# Mutating a minibinder against an archaeal ATPase F subunit

A largely apolar site poses a problem of fit: a binder must cover its hydrophobic side chains without crowding them or burying unpaired polar groups. Here that site is formed by helix, strand and loop residues of the vacuolar H+-transporting two-sector ATPase F subunit from a Nitrososphaeria archaeon.

Target sequence: MRAVAVGGRAFVYAFRLAGIGGLVAESAREALREVYRLVEEQNIGVILVSDEYGSEFVEKIRQLSASTSRPVIYLLPRPGSRPERVEYRAILRRVLGI

Starting sequence of the 92-residue helical binder: SSEEVQERFLDELFRAEDADETNSSKLDELISSMSSAEKKFAKILKKRGKVLVRMFEEVAENGDEEDKKFLVEIAEIFLQDSNVFVELLEEQ

Computed backbone of the complex, before any changes:
Amino acid sequence: MRAVAVGGRAFVYAFRLAGIGGLVAESAREALREVYRLVEEQNIGVILVSDEYGSEFVEKIRQLSASTSRPVIYLLPRPGSRPERVEYRAILRRVLGI
Amino acid sequence: SSEEVQERFLDELFRAEDADETNSSKLDELISSMSSAEKKFAKILKKRGKVLVRMFEEVAENGDEEDKKFLVEIAEIFLQDSNVFVELLEEQ
Repeated sequence: MRAVAVGGRAFVYAFRLAGIGGLVAESAREALREVYRLVEEQNIGVILVSDEYGSEFVEKIRQLSASTSRPVIYLLPRPGSRPERVEYRAILRRVLGI
Repeated sequence: SSEEVQERFLDELFRAEDADETNSSKLDELISSMSSAEKKFAKILKKRGKVLVRMFEEVAENGDEEDKKFLVEIAEIFLQDSNVFVELLEEQ
């Protein structure tokens, strides 16, 4: 089983650092279409979904996840919630401190 | 058990060393153009992201709900810490 990311460009590019492919969706409707399609794929065990499309989208994803035992669908926040510049040392402390 | 999985994951995350990775992605080319400090941070994020994804897959098969919540929390930090490189990539 493998993981696939669905989200905006920023979200997908973050997971390309992790070595998985992703599907860039520019709207909630497009993102839902892709998630519904991925649920039917036999070799996908994890869908990582950005929450950037709004509360109605998030609720629909939660409903789908609750009714689906496989794949496991994770809702994750989009990157970029911190607008300030990020210093190298501070980043390392944060990553290592968890 | 949840504790056992979380301890194993943390151990793997802090040892985020990969086998020799072959290059040749557009992302790797963009990373190569960054400053020395940015390259080091990008390599750390790349390795930790790989461990994180592997754990998402493993926990989906064998983990409980506490394990899933733990991974979501770690993923939030990963996504926030990766923002610098995401912004650079979007400028392309």

All structures and binding changes come from computational prediction, and none is measured. Each variant is compared with the parent sequence, the best design up to that point. Target residues are labelled as such; all others are the binder's.

## K46Q, V53N and A60N

The K46Q/V53N/A60N mutant is predicted to bind far less avidly than the parent sequence, and yields no reliable pose. In the parent, V53 on helix 3 meets target F15 and I20, A60 meets target V72, and K46 only grazes the target. Polar amides plausibly suit the apolar sites at 53 and 60 poorly.

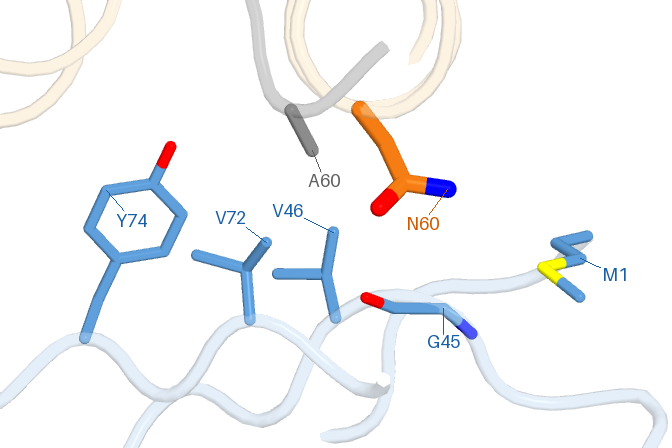
A60N near target V46, V72 and Y74, with the old side chain gray, the new one orange and target residues blue. Dashes in these pictures mark polar contacts in a single prediction; the text goes by what most predictions agree on, which may be fewer bonds.

## F41E, L45I, K68N and A75K

With these four mutations, the predicted interaction is severely undermined, and no dependable complex emerges. F41 normally rests on target Y88, K68 on target V72 and Y74, and A75 on target L76; L45 has no steady partner. Exchanging an aromatic ring for a carboxylate may be costly, but the effects cannot be separated.

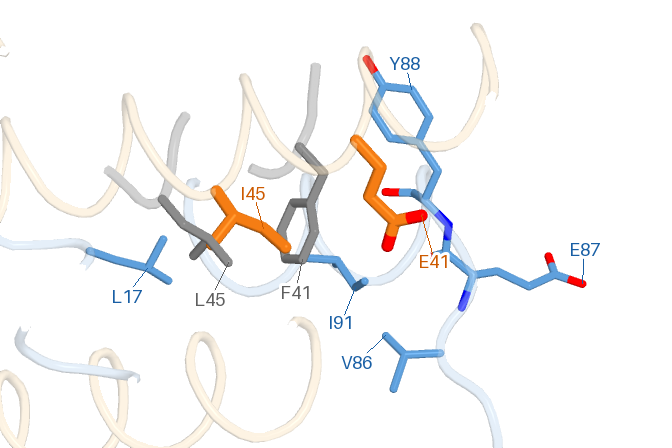
F41E and L45I near target L17, Y88 and I91, with the variant laid onto the earlier pose.

## V53R, F56L and D81E

What this trio does is reduce predicted binding. R53 hydrogen-bonds to the backbone of target G19 but gives up target F15. The smaller L56 keeps target L48 and Y74 while losing target L76, and position 81 loses a marginal contact. The new polar bond apparently fails to repay the lost packing.

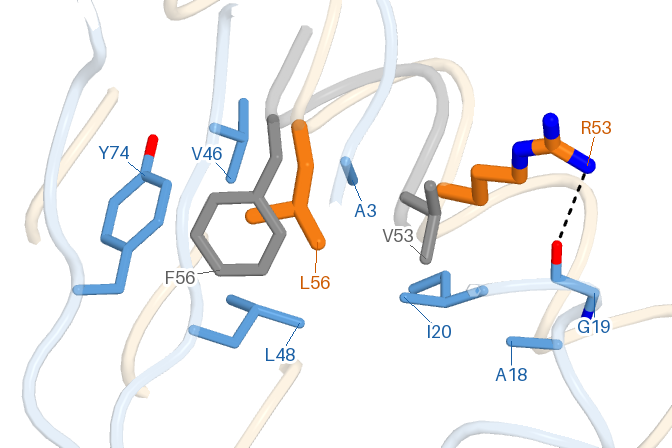
F56L and V53R near target G19, I20, L48 and Y74.

## F56N, L79P and Q80L

This mutant should bind far less avidly than the parent sequence, and the model cannot place it with confidence. F56N removes a ring that covers target L48, Y74 and L76. L79P replaces a leucine lying against target F11, F15 and P79, and proline probably distorts helix 4. Q80 has no stable contact to lose.

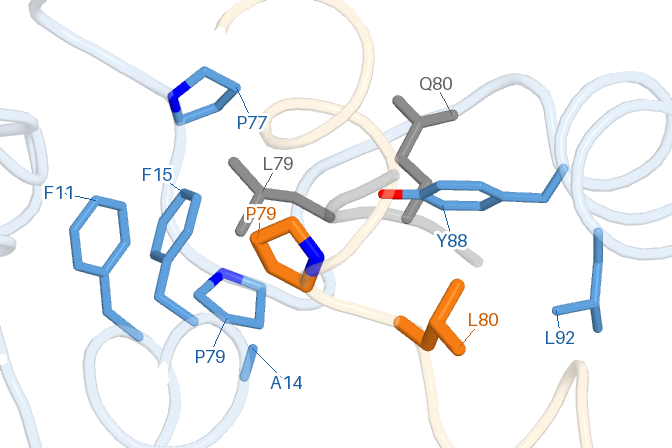
L79P and Q80L near target F11, F15 and P79.

## S24D

Due to S24D, the modelled interaction is reinforced, and this variant becomes the parent sequence. The loop serine has no steady partner, whereas aspartate just reaches target R16, suggesting charge attraction. L45 and F85 also gain target L17, and S82 replaces V86 against target A14, although F14 loses target L96.

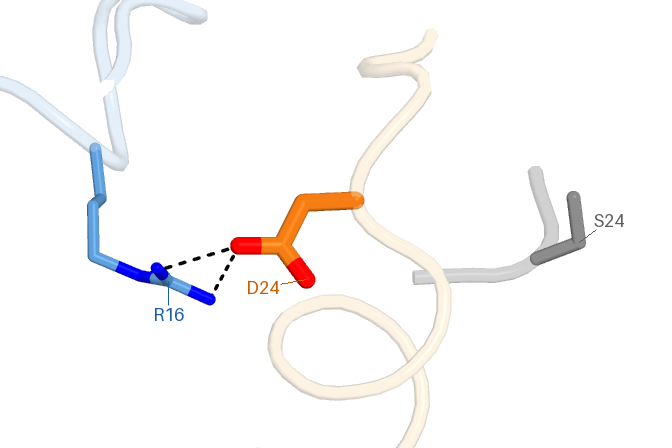
S24D beside target R16, with the old binder laid onto the new pose.

## K50R

K50R leaves predicted binding essentially as it was, and is not retained. The pose shifts, but arginine lies against target A18 as lysine does. Either long side chain can presumably cover that methyl group.

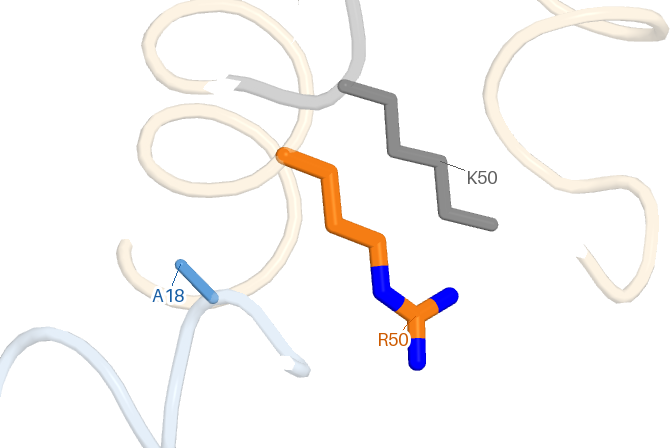
K50R beside target A18.

## K46N, K50L and L52Y

This mutant is expected to bind far less avidly than the parent sequence. N46 trades packing against target L17 for a hydrogen bond to its backbone, L50 scarcely reaches target A18, and position 52 remains unengaged. In the shifted pose, L27 and F85 lose target L17 and V53 loses target F15, so weakened apolar packing is the likely cause.

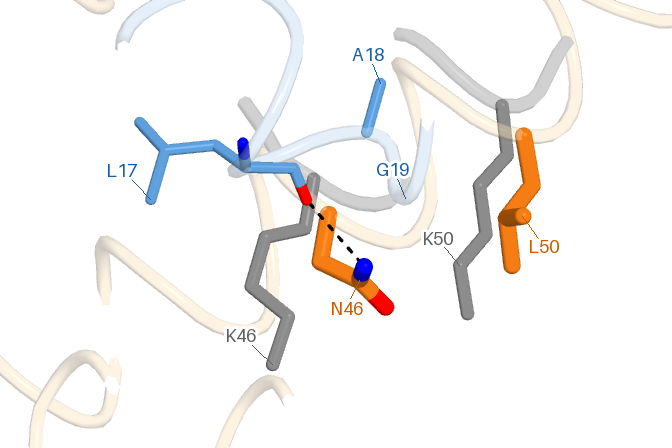
K46N and K50L near target L17, A18 and G19.

## F9Y, K26E, V72T and I77L

Due to these mutations, the computed interaction is reinforced, and all four enter the parent sequence. On helix 2, E26 forms a salt bridge with target R16, where lysine offered only a like charge. This is the most plausible source of the gain, since T72 meets target L76 just as valine does, and positions 9 and 77 have no steady contact.

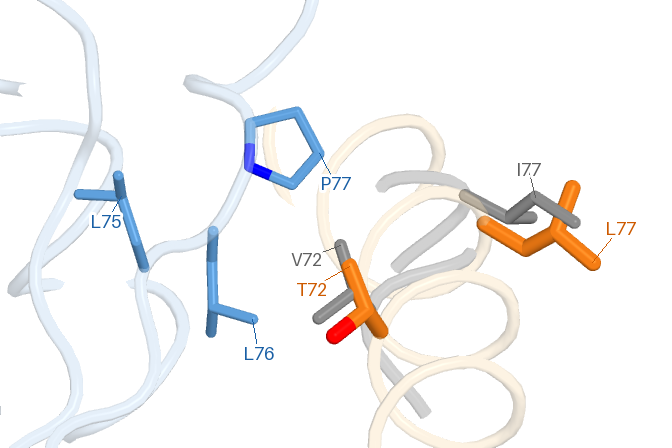
V72T and I77L near target L75, L76 and P77.

## T72V

Reverting T72 to valine leaves predicted binding about the same, so threonine stays. Both β-branched residues sit against target L76, which L79 now also touches. V72T therefore probably contributes little to the preceding gain.

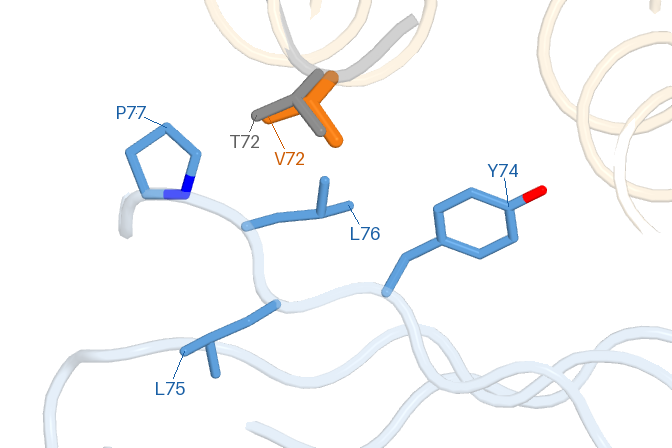
T72V near target Y74, L76 and P77.

## G49V, A60L, K68W and F78Y

This mutant should bind far less avidly than the parent sequence. V49 adds packing on target F15 and A18, and W68 keeps target Y74. However, L60 hardly reaches target V72 and loses the backbone hydrogen bond to target Y74, while Y78 leaves target A14 and F15. The added bulk seems to displace the binder, pulling K40 and F41 from target L92, V95 and L96.

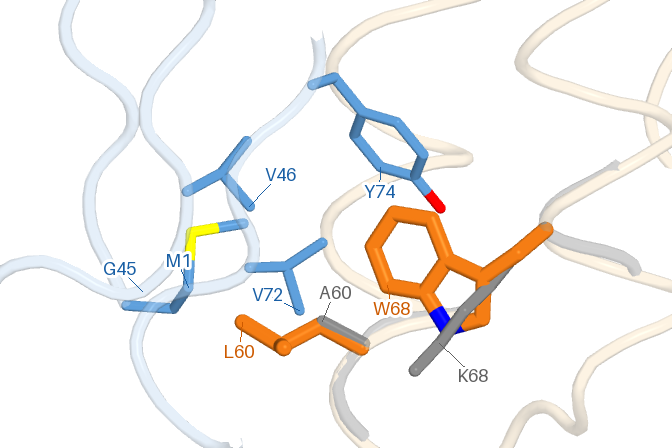
A60L and K68W near target V72 and Y74, with the old binder laid onto the new pose.

## E26G, L27A and E87Q

With these mutations, the predicted interaction is undermined. G26 cannot pair with target R16, A27 no longer covers target R16 and L17, and Q87 leaves target Y88. The pose moves and the salt bridge from D24 also breaks, consistent with this patch acting as an anchor.

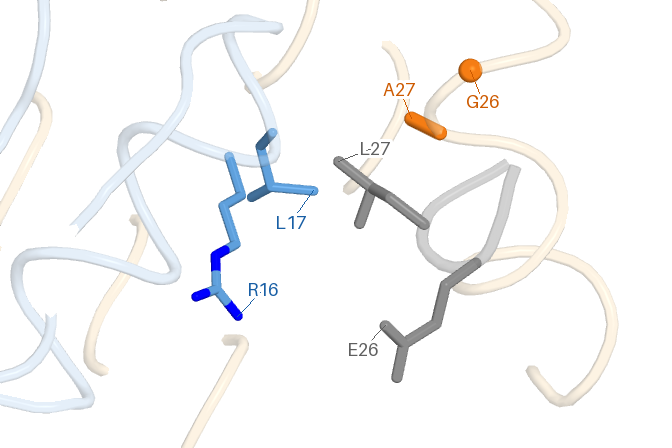
L27A and E26G near target R16 and L17.

## D18N, K50R, F56L and D64S

Together these leave modelled binding roughly unchanged, and none is kept. Loop positions 18 and 64 lack steady contacts, and R50 still meets target A18. In a shifted pose, L56 loses target L48 and L76 but retains its packing and backbone hydrogen bond with target Y74. Leucine is thus tolerable here, which points toward V53R in the earlier variant containing F56L.

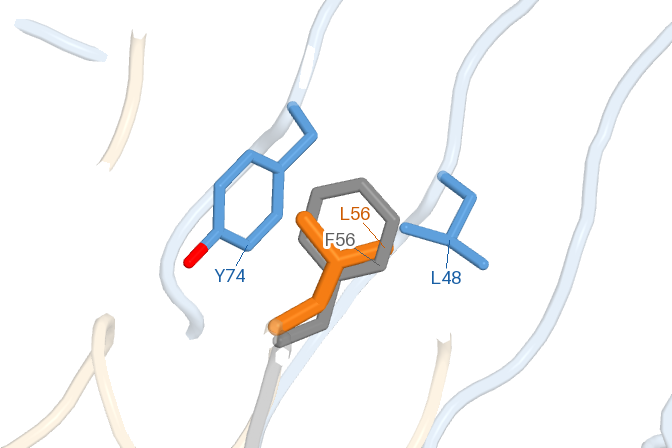
F56L near target L48 and Y74, with the old binder laid onto the new pose.

## K46E, A75D, N83E and E91K

This mutant should bind much as the parent sequence does, and is set aside. E46 and D75 still touch target L17 and L76, respectively, so these sites appear to tolerate charge. Although the pose shifts, losing the hydrogen bond from N83 to the backbone of target G80 brings no evident net cost. Position 91 stays unengaged.

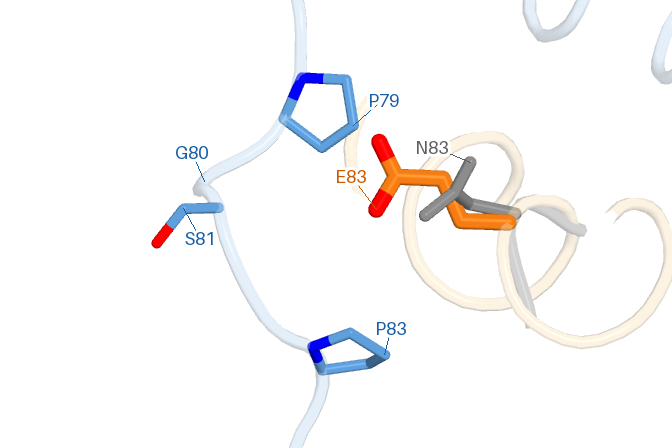
N83E near target P79 and G80, with the old binder laid onto the new pose.

## V53F

Due to V53F alone, the predicted interaction is severely undermined. Valine fits against target F15 and I20; phenylalanine keeps the latter but exchanges the former for target A3, and I44 loses target V95. Hydrophobicity is evidently insufficient, and the ring is probably too large for this site.

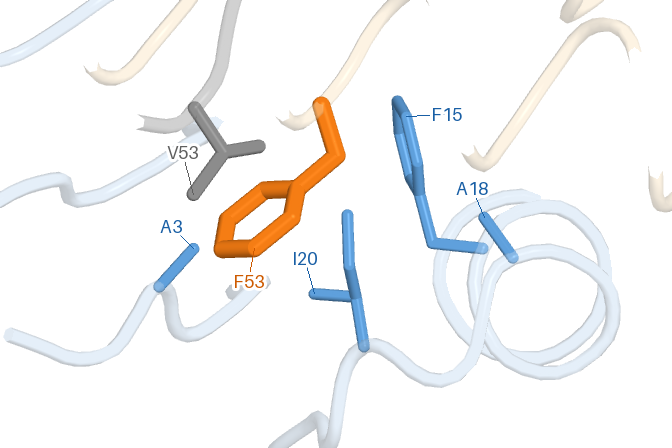
V53F among target A3, F15 and I20.

## D24T, A37S, I44T and A60E

What this set does is sharply reduce predicted binding. T24 forfeits the salt bridge to target R16, S37 loses a faint contact, and T44 moves from target V95 to target I98 as the pose shifts. E60 loses the backbone hydrogen bond to target Y74 and lies against target G45, V46 and V72, a seemingly poor environment for a carboxylate.

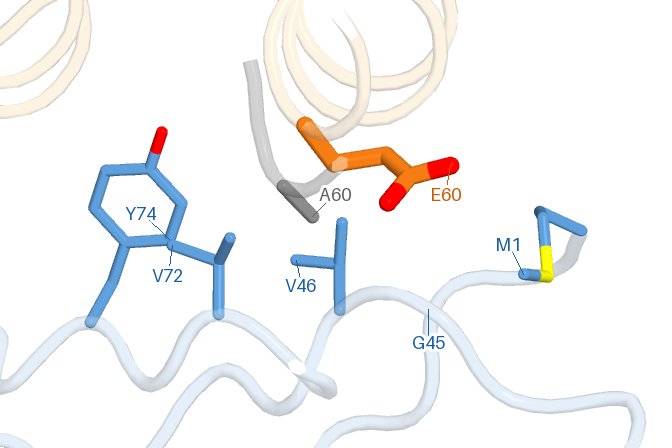
A60E near target G45, V46, V72 and Y74.

## Q6L, D11K and N83A

This mutant is predicted to bind more avidly than the parent sequence and replaces it. Positions 6 and 11, on helix 1, have no steady target contact. A83 keeps target P79 without the hydrogen bond to target G80, and K68 regains target V72. The contacts do not clearly explain the gain, though alanine may stabilize helix 4.

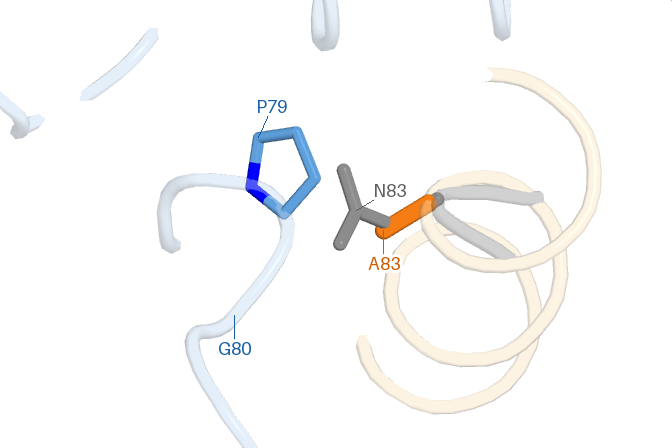
N83A near target P79 and G80, with the old binder laid onto the new pose.

## L6Q, K11D, D24S and L77I

With these four reversions, the computed interaction is undermined, so the parent sequence stands. Only position 24 has a steady contact to lose, its salt bridge with target R16. Nearby, T22 leaves target L17 and L27 leaves target Y13. This supports a role for D24 without excluding indirect effects from the others.

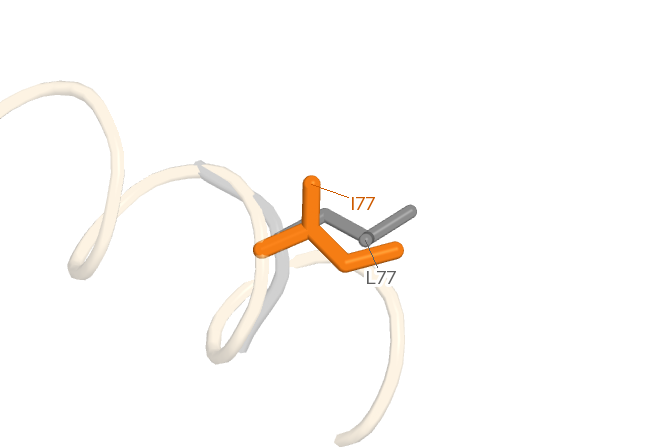
L77I, with the old binder laid onto the new pose and no target residue close enough to draw.

## The resulting design

The best design carries Q6L, F9Y, D11K, S24D, K26E, V72T, I77L and N83A. It has a confidently modelled interface and is predicted to bind far better than the starting binder.

Final sequence: SSEEVLERYLKELFRAEDADETNDSELDELISSMSSAEKKFAKILKKRGKVLVRMFEEVAENGDEEDKKFLTEIAELFLQDSAVFVELLEEQ

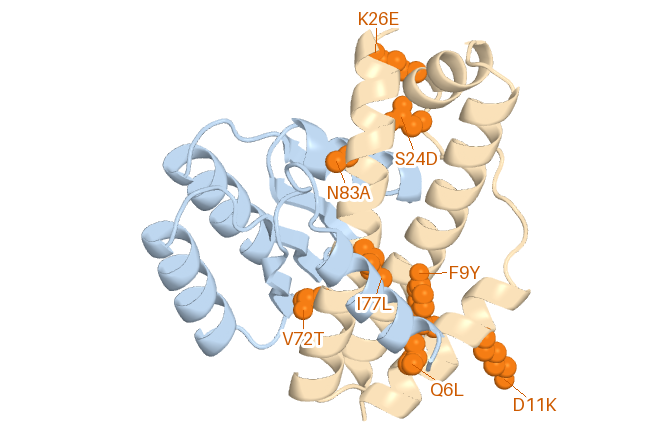
The final complex, with the target pale blue, the binder pale orange and side chains that differ from the start as orange spheres.

## What the target asks of a binder

The predictions favor a close-fitting apolar core. V53, F78 and L79 gather around target F15, F56 and A60 engage target Y74, and L27, L45 and F85 cover target L17. At the edge, they favor acidic residues at 24 and 26 to pair with target R16, while E90 pairs with target R9.

Position 53 appears to need a compact hydrophobic side chain, and position 60 a small one, although every replacement of A60 comes with other mutations. There is more latitude at 50 (lysine or arginine), 72 (valine or threonine) and 83, where the side-chain hydrogen bond seems dispensable. The predictions argue against an aromatic ring at 53 and, less directly, against polar groups in the core, proline in helix 4 and removal of the acids facing target R16.